Notebook: a 78-residue minibinder against ribosomal protein uS11

The target is small ribosomal subunit protein uS11 from Verrucomicrobiota incertae sedis.

Target sequence: MVKGKRVERGFCYITLSFNNTIVSFTDLSGNVISWSSSGKCGFRGSKKCTSYAAQLVVKDASKKALSLGLKNVDIRISGPGSGRDSAIKSVYLEGINIISIRDVTGVPFGGCRPKKQRRV
Starting binder, the first incumbent: DEYRELIELLQRLIDAAANGEEVPEEDLTEAVRKYKRYMKKVENERDYRVILTNLIRALAEALNPKQKEILERLLRQQ

Structures and outcomes alike are computed here; none of them has been measured in an assay.

Candidate 1. The edits are D47E/V50N, both on the binder's helix 3. In the incumbent, D47 hydrogen-bonds to the target's Y13, forms a salt bridge with its R76 and lies against Y13, R76 and V104. V50 rests on the target's Y13 and G30. The binder bearing D47E/V50N is predicted to engage the target far less tightly than the incumbent does, so neither edit is kept. The model settles on no reliable placement, and there are no new contacts to read. One likely factor is V50N, which sets a polar amide where a greasy side chain met an aromatic ring. D47E keeps the negative charge but lengthens the side chain, and its share of the loss is unknown.

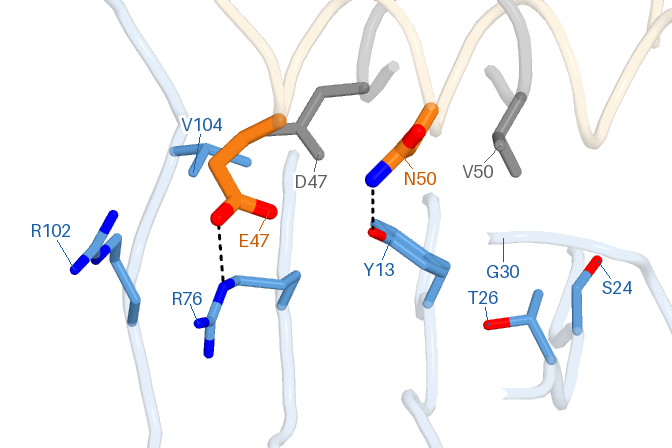
Close-up of D47E/V50N, with the old side chains gray, the new ones orange and the target's residues, among them Y13, G30, R76 and V104, blue. The close-ups each come from a single predicted structure, whose polar contacts are dashed; some don't hold up in repeat predictions, and the text doesn't count them.

Candidate 2. The edits are R49Y/R57K, again on helix 3. The incumbent's R49 only grazes the target's S29, while R57 lies along its V32. What R49Y/R57K does to binding, relative to the incumbent, is reduce it, by the model's estimate, and the incumbent stays. Y49 finds no lasting partner and K57 still lies along V32, but the whole binder shifts. Q11 gives up its hydrogen bond to the backbone of the target's L16 and its contact with S17, touching T15 instead. I14 moves onto I22, R46 leaves G30, and I51 gains Y13. The loss seems to go with this shift more than with any contact at the edited positions, and which edit causes it is open.

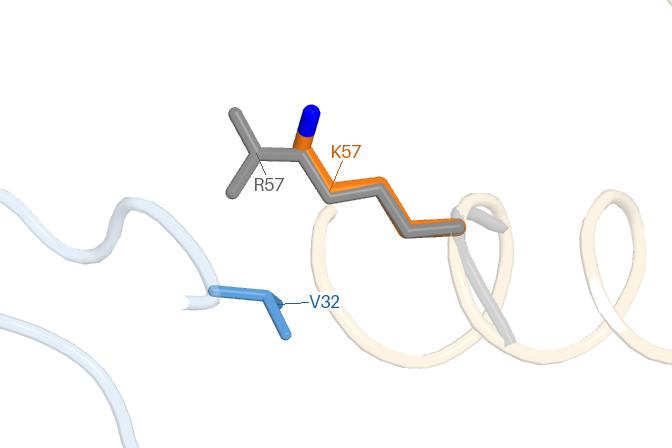
Close-up of R57K, the old binder laid onto the new pose, with the target's V32.

Candidate 3. The edits are Q11D on helix 1 and D47A on helix 3. Q11's side chain hydrogen-bonds to the backbone of the target's L16 and rests on S17; D47 holds Y13 and R76 as before. Think of Q11D/D47A as a large predicted downgrade to binding; it is set aside. No dependable pose comes back. Alanine has no charge to offer R76 and no polar group for Y13, which probably hurts, but the pair says nothing about Q11D by itself.

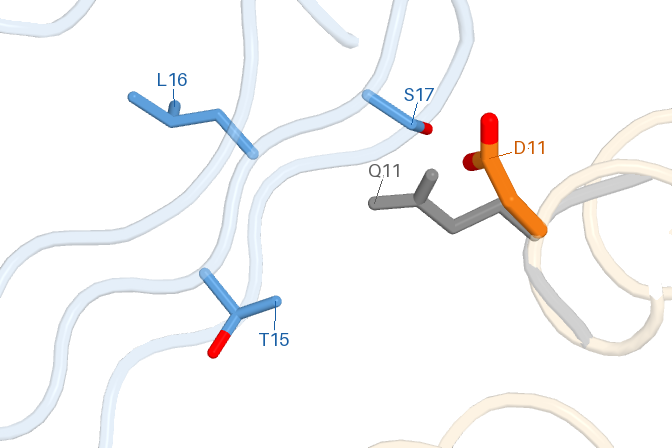
Close-up of Q11D, the variant laid onto the earlier design's pose, with the target's T15, L16 and S17.

Candidate 4. Four edits arrive together: Q11N/D15E on helix 1 and R46G/L55M on helix 3. Q11 has the L16 and S17 contacts already described. D15 hydrogen-bonds to the target's S17 and touches N19. R46 lies over F11 and G30, with its positive charge close to that of R76, and L55 rests on T15. The Q11N/D15E/R46G/L55M variant, set against the incumbent, is predicted to be a weaker binder of the target, and the incumbent stays. The pose is again unreliable. R46G strips away a whole side chain, a plausible cost, but four simultaneous edits cannot be told apart.

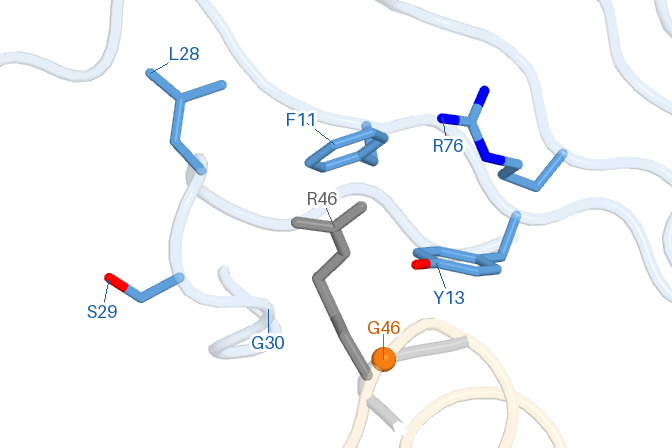
Close-up of R46G, the variant laid onto the earlier design's pose, with the target's F11, Y13, G30 and R76 among the residues drawn.

Candidate 5. The edits are I51N/R57G on helix 3. I51 lies against the target's V104, and R57 along V32. The binder bearing I51N/R57G is expected to engage the target far less tightly than the incumbent does, and it is dropped. No trustworthy pose remains. Both edits take away nonpolar surface, I51N by swapping it for an amide and R57G by removing the side chain, so lost burial is a reasonable guess, though not one that can be assigned to either position.

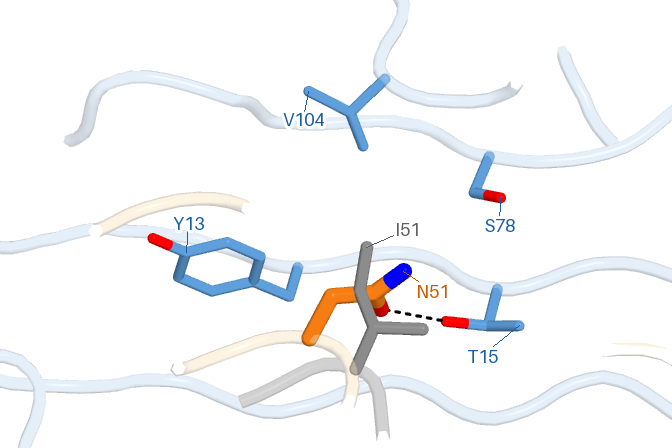
Close-up of I51N, with the target's Y13, T15, S78 and V104.

Candidate 6. The edits are A18D on helix 1, Y38M on helix 2 and R46L/N54T on helix 3. A18 only skims the target's K48, and Y38 touches nothing on the target. R46 sits over F11 and G30 near the like charge of R76, and N54 hydrogen-bonds to S24. What A18D/Y38M/R46L/N54T does to binding, relative to the incumbent, is improve it by a wide margin, according to the prediction. All four edits carry forward in a new incumbent. D18 forms a salt bridge with K48, and its backbone hydrogen-bonds to R44; D15 now bridges to K48 too. L46 rests on S29 and G30. T54 loses the S24 hydrogen bond, M38 stays idle, I51 gains Y13, A58 moves from I22 to W35, and Q11 loses its bond to L16. Charge offers a likely reason, with attraction added at K48 and repulsion removed near R76, but no single edit earns the credit.

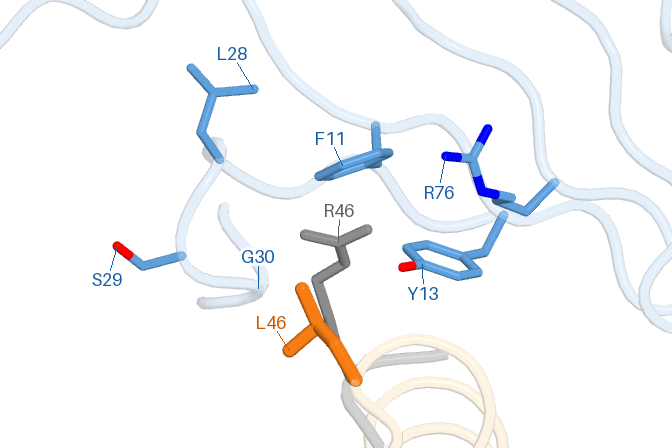
Close-up of R46L, with the target's F11, Y13, S29, G30 and R76 among the residues drawn.

Candidate 7. The edits are D18A/N19D on helix 1 and L46I/T54N on helix 3. D18 holds K48 and R44, the binder's N19 skims the target's R44 and G45, L46 rests on S29 and G30, and T54 makes only light contact with I22, S24 and V32. Think of D18A/N19D/L46I/T54N as a large downgrade to binding, as modelled; the incumbent stays. A18 now touches only the target's N19, which D19 also skims. I46 keeps S29 but not G30. N54 hydrogen-bonds to T15 and S24, yet that does not rescue the candidate. I51 loses Y13 and A58 loses W35. The missing salt bridge to K48 is a likely contributor, one among four edits.

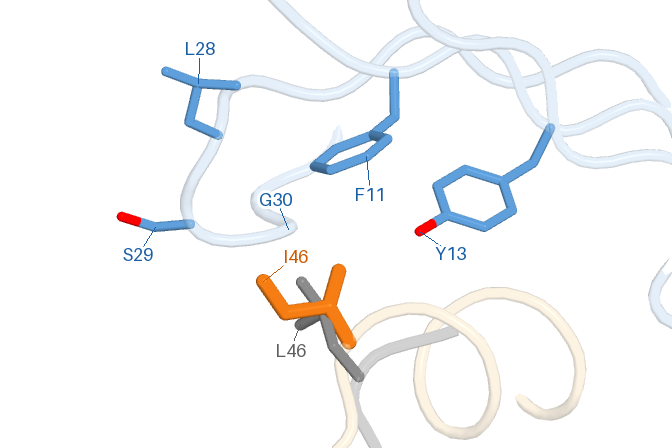
Close-up of L46I, with the target's F11, Y13, L28, S29 and G30.

Candidate 8. The single edit is E8R on helix 1, where E8 has no lasting contact with the target. The E8R variant, set against the incumbent, is predicted to be an equivalent binder of the target, and the incumbent is retained. R8 touches nothing either. Even a reversed charge appears to matter little this far from the target's surface.

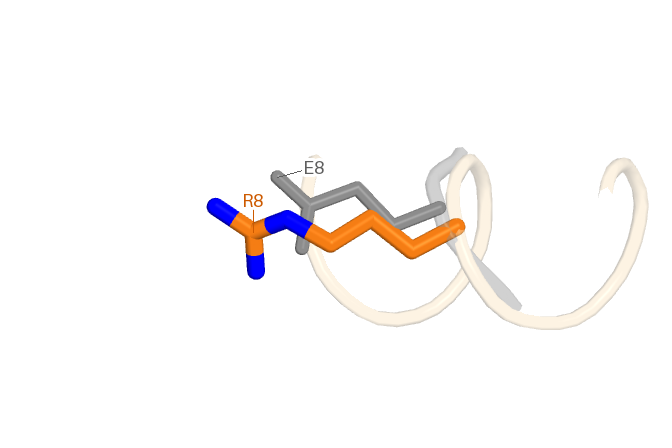
Close-up of E8R, where no target residue is close enough to be drawn.

Candidate 9. The edits are Y3I/D15K/D18W on helix 1 and T54Y on helix 3. Y3 grazes the target's T105. D15 touches N19 and bridges to K48, D18 bridges to K48 and bonds to R44 through its backbone, and T54 has its light contacts with I22, S24 and V32. The binder bearing Y3I/D15K/D18W/T54Y is predicted to engage the target far less tightly than the incumbent does, and it is discarded. No firm pose emerges. D15K and D18W together remove both negative charges facing K48, and D15K adds a positive one, a probable source of trouble; the other two edits remain unjudged.

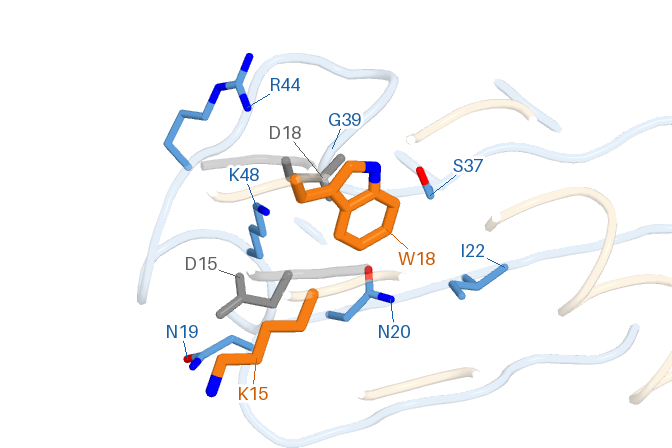
Close-up of D18W/D15K, with the target's N19, G39, R44 and K48 among the residues drawn.

Candidate 10. The edits are D15A on helix 1 and D47Q on helix 3. D15 touches the target's N19 and bridges to K48; D47 hydrogen-bonds to Y13, bridges to R76 and lies against Y13, R76 and V104. What D15A/D47Q does to binding, relative to the incumbent, is reduce it in the computed comparison, so the incumbent stands. A15 merely brushes N19, and Q47 retains only its contact with Y13. Both salt bridges vanish with the two charges, which fits the loss without dividing it between them.

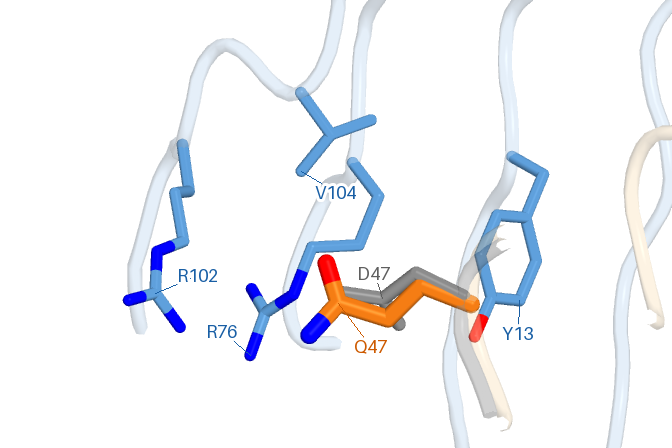
Close-up of D47Q, with the target's Y13, R76, R102 and V104.

Candidate 11. The single edit is Q11D on helix 1, where Q11 now rests only on the target's S17. Think of Q11D as a plain upgrade to binding, in prediction; it joins the incumbent. D11's side chain hydrogen-bonds to S17, N19 and N20, including the backbones of N19 and N20, and its own backbone bonds to N20. Nearby, I14 settles on N20, D18 on R44 and R57 on V32. A short, charged acceptor seems to suit this polar loop better than the longer amide. As the only change, Q11D gets the credit here, which its earlier pairing with D47A could not show.

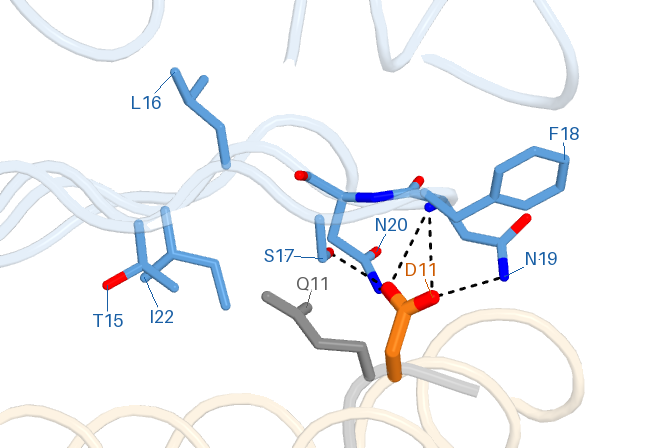
Close-up of Q11D, with the target's S17, N19 and N20 among the residues drawn.

Candidate 12. The edits are D1S, in the loop at the binder's start, and A58V on helix 3. D1 has no lasting partner, and A58 rests on the target's W35. The D1S/A58V variant, set against the incumbent, is predicted to be a plainly stronger binder of the target, and both edits carry forward. S1 just grazes V107, while V58 covers both I22 and W35. The larger nonpolar side chain at 58 is the likelier reason, though the pair was not separated.

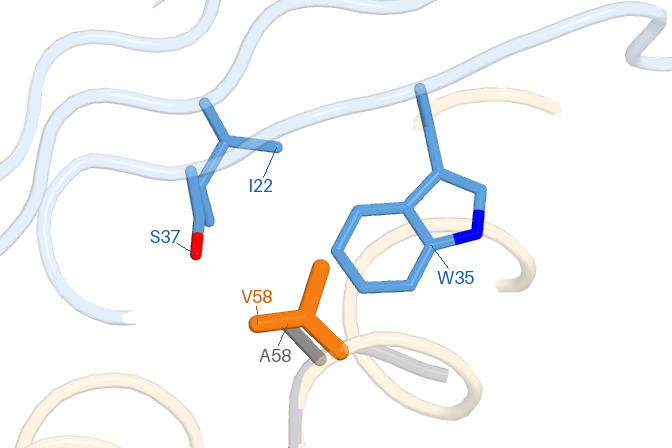
Close-up of A58V, with the target's I22, W35 and S37.

Candidate 13. The edits are L46R/Y48A on helix 3. L46 rests on the target's S29 and G30. Y48 lies against G106 and P108, its side chain hydrogen-bonding to the backbone of G106. The binder bearing L46R/Y48A is predicted to engage the target about as tightly as the incumbent does, and is not adopted. R46 reaches F11 and G30 and hydrogen-bonds to Y13, though it again sits near R76's like charge. A48 only skims V107 and P108. Y3 gains F109, V50 gains T26 and T54 bonds to S24. Gains and losses may simply offset each other.

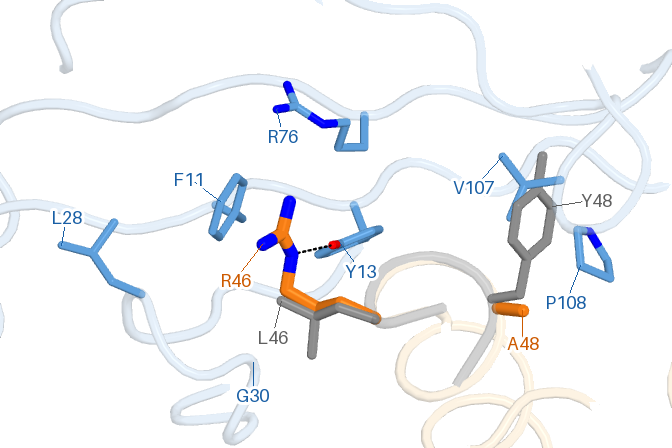
Close-up of L46R/Y48A, with the target's F11, Y13, G30, R76 and P108 among the residues drawn.

Candidate 14. The single edit is D47F on helix 3, where D47 hydrogen-bonds to the target's Y13 and bridges to R76 while lying against Y13, R76 and V104. What D47F does to binding, relative to the incumbent, is reduce it severely, the model predicts, and the incumbent stays. F47 still lies against all three residues, but the hydrogen bond and salt bridge are gone; Y3 also loses V107, and Y48 loses its packing against G106. Contact alone evidently does not replace the charge opposite R76, and here nothing else was edited.

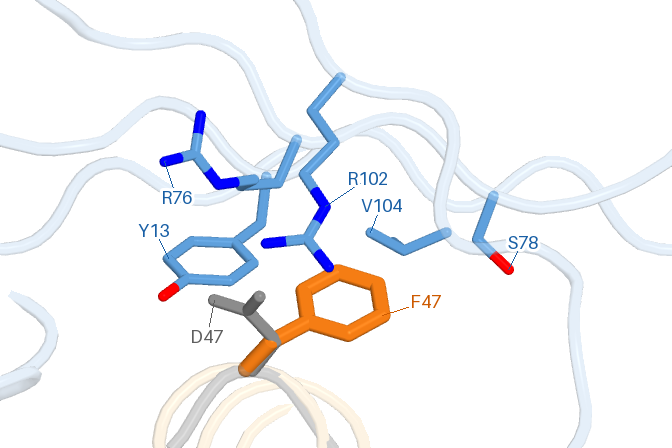
Close-up of D47F, with the target's Y13, R76, R102 and V104 among the residues drawn.

Candidate 15. The edits are Y3W on helix 1 and R57L on helix 3. Y3 rests on the target's V107 and R57 on W35. Think of Y3W/R57L as a neutral edit for binding, as far as the prediction can tell; the incumbent is kept. W3 spreads over V107 and P108, L57 over V32 and W35, T54 bonds to S24 and V58 reaches S37. The contacts grow without a predicted gain, and they do not explain why.

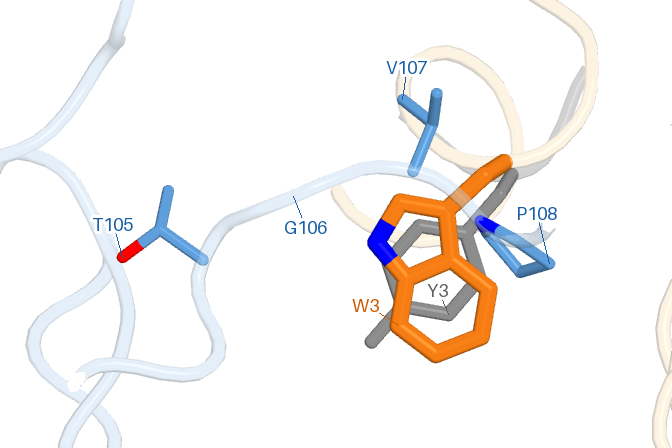
Close-up of Y3W, with the target's T105, G106, V107 and P108.

Candidate 16. The edits are I14E on helix 1 and I51V on helix 3. I14 rests on the target's N20, and I51 lightly touches Y13, T15, S78 and V104. The I14E/I51V variant, set against the incumbent, is predicted to be a far weaker binder of the target, and it is rejected. E14 does hydrogen-bond to N20 and bridge to K48, but D11 loses its bonds to N20, and Y3 loses V107. V51 keeps light contact with Y13 and T15 only. The new charge probably costs more than it brings, as K48 already has acidic partners, but I51V may share the blame.

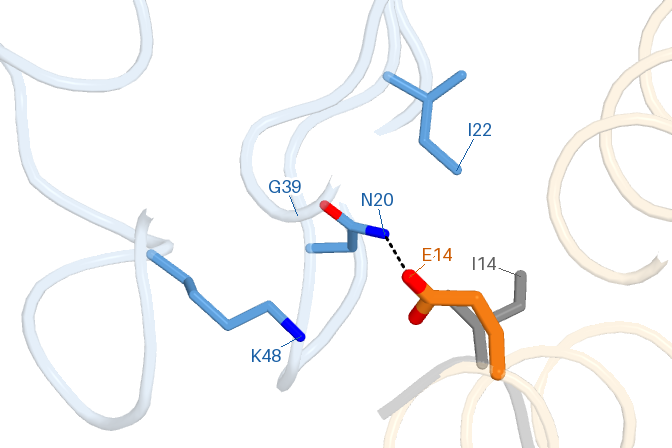
Close-up of I14E, with the target's N20, I22, G39 and K48.

Candidate 17. The edits are D18Y on helix 1 and V58N on helix 3. D18 bridges to the target's K48 and bonds to R44 through its backbone; V58 covers I22 and W35. The binder bearing D18Y/V58N is predicted to engage the target less tightly than the incumbent does, and the incumbent stays. Y18 lies over G39, K40 and R44, bonds to the backbone of K40 and keeps the backbone bond to R44. N58 keeps I22 and W35 and adds a bond to S37, and L55 gains I22. Against that, the K48 bridge from position 18 disappears, I14 leaves N20, Y3 leaves V107 and Y48 drops its bond to G106. Losing the charge opposite K48 is a likely cause, not an isolated one.

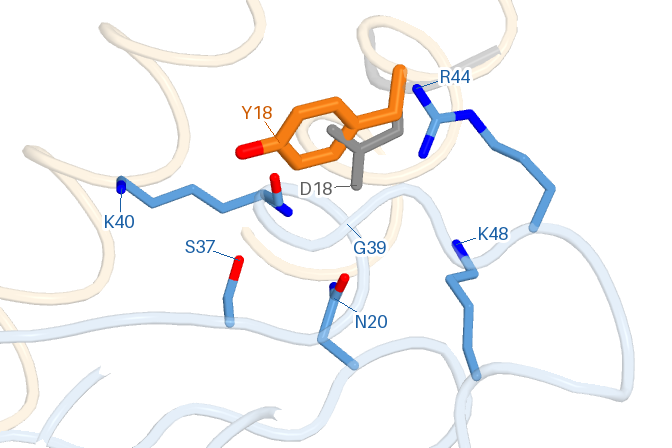
Close-up of D18Y, with the target's G39, K40, R44 and K48 among the residues drawn.

Candidate 18. The single edit is E45H, in the loop before helix 3, where E45 rests on the target's P108. What E45H does to binding, relative to the incumbent, is essentially nothing, on the computed evidence, and the incumbent stays. H45 makes no lasting contact. The touch on P108 seems to contribute little.

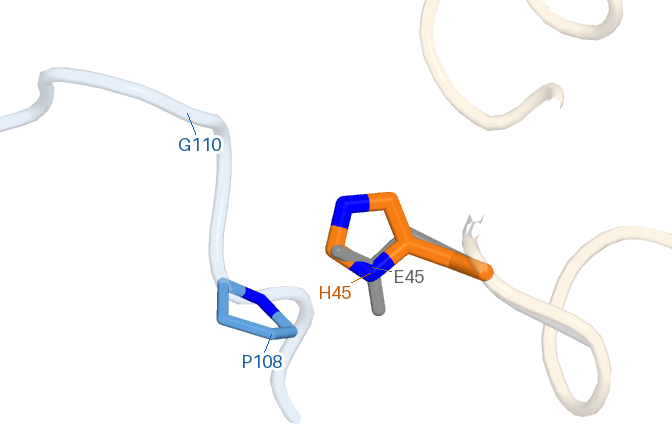
Close-up of E45H, with the target's P108 and G110.

The overall best is the binder from candidate 12, predicted to be far stronger than the start. It carries Q11D, A18D, Y38M, R46L, N54T, D1S and A58V.

Final binder: SEYRELIELLDRLIDAADNGEEVPEEDLTEAVRKYKRMMKKVENELDYRVILTTLIRVLAEALNPKQKEILERLLRQQ

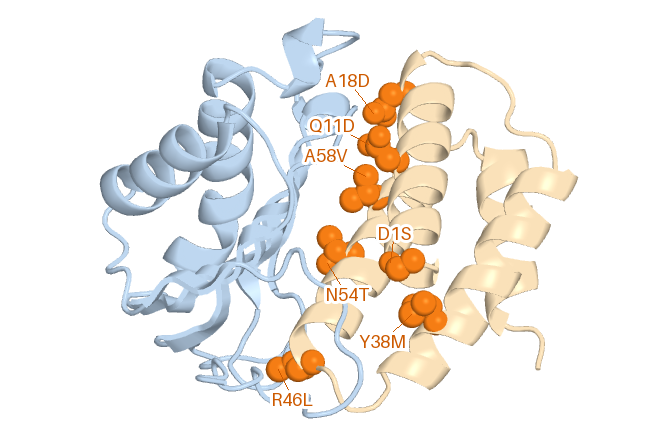
The whole final complex, target pale blue and binder pale orange, with the side chains that differ from the start as orange spheres.

What this target wants, as far as the predictions favor anything, is acidic side chains at a few polar and basic spots, with nonpolar ones between them. The clearest case is position 47: aspartate meets Y13 and R76, phenylalanine alone is predicted to be costly there, and glutamate, alanine and glutamine all appear in losing combinations. Position 11 favors aspartate, which by itself improves on glutamine in the predictions, against S17, N19 and N20. Aspartates at 15 and 18 face K48, and every candidate that removes the charge from either one loses, though always in company.

Positions 14, 50 and 51 appear to want nonpolar side chains, since polar replacements occur only in losing combinations; valine at 58 covers I22 and W35 and probably helps. Position 46 is less settled: leucine came in with a large predicted gain, yet arginine, paired with Y48A, is neutral. Positions 3 and 57 tolerate a larger aromatic and a leucine when changed together. Positions 8 and 45 look free to vary. The things to avoid are losing the negative charge opposite R76 or K48, putting polar groups into the nonpolar patches, and counting contacts as if each one guaranteed a better predicted outcome.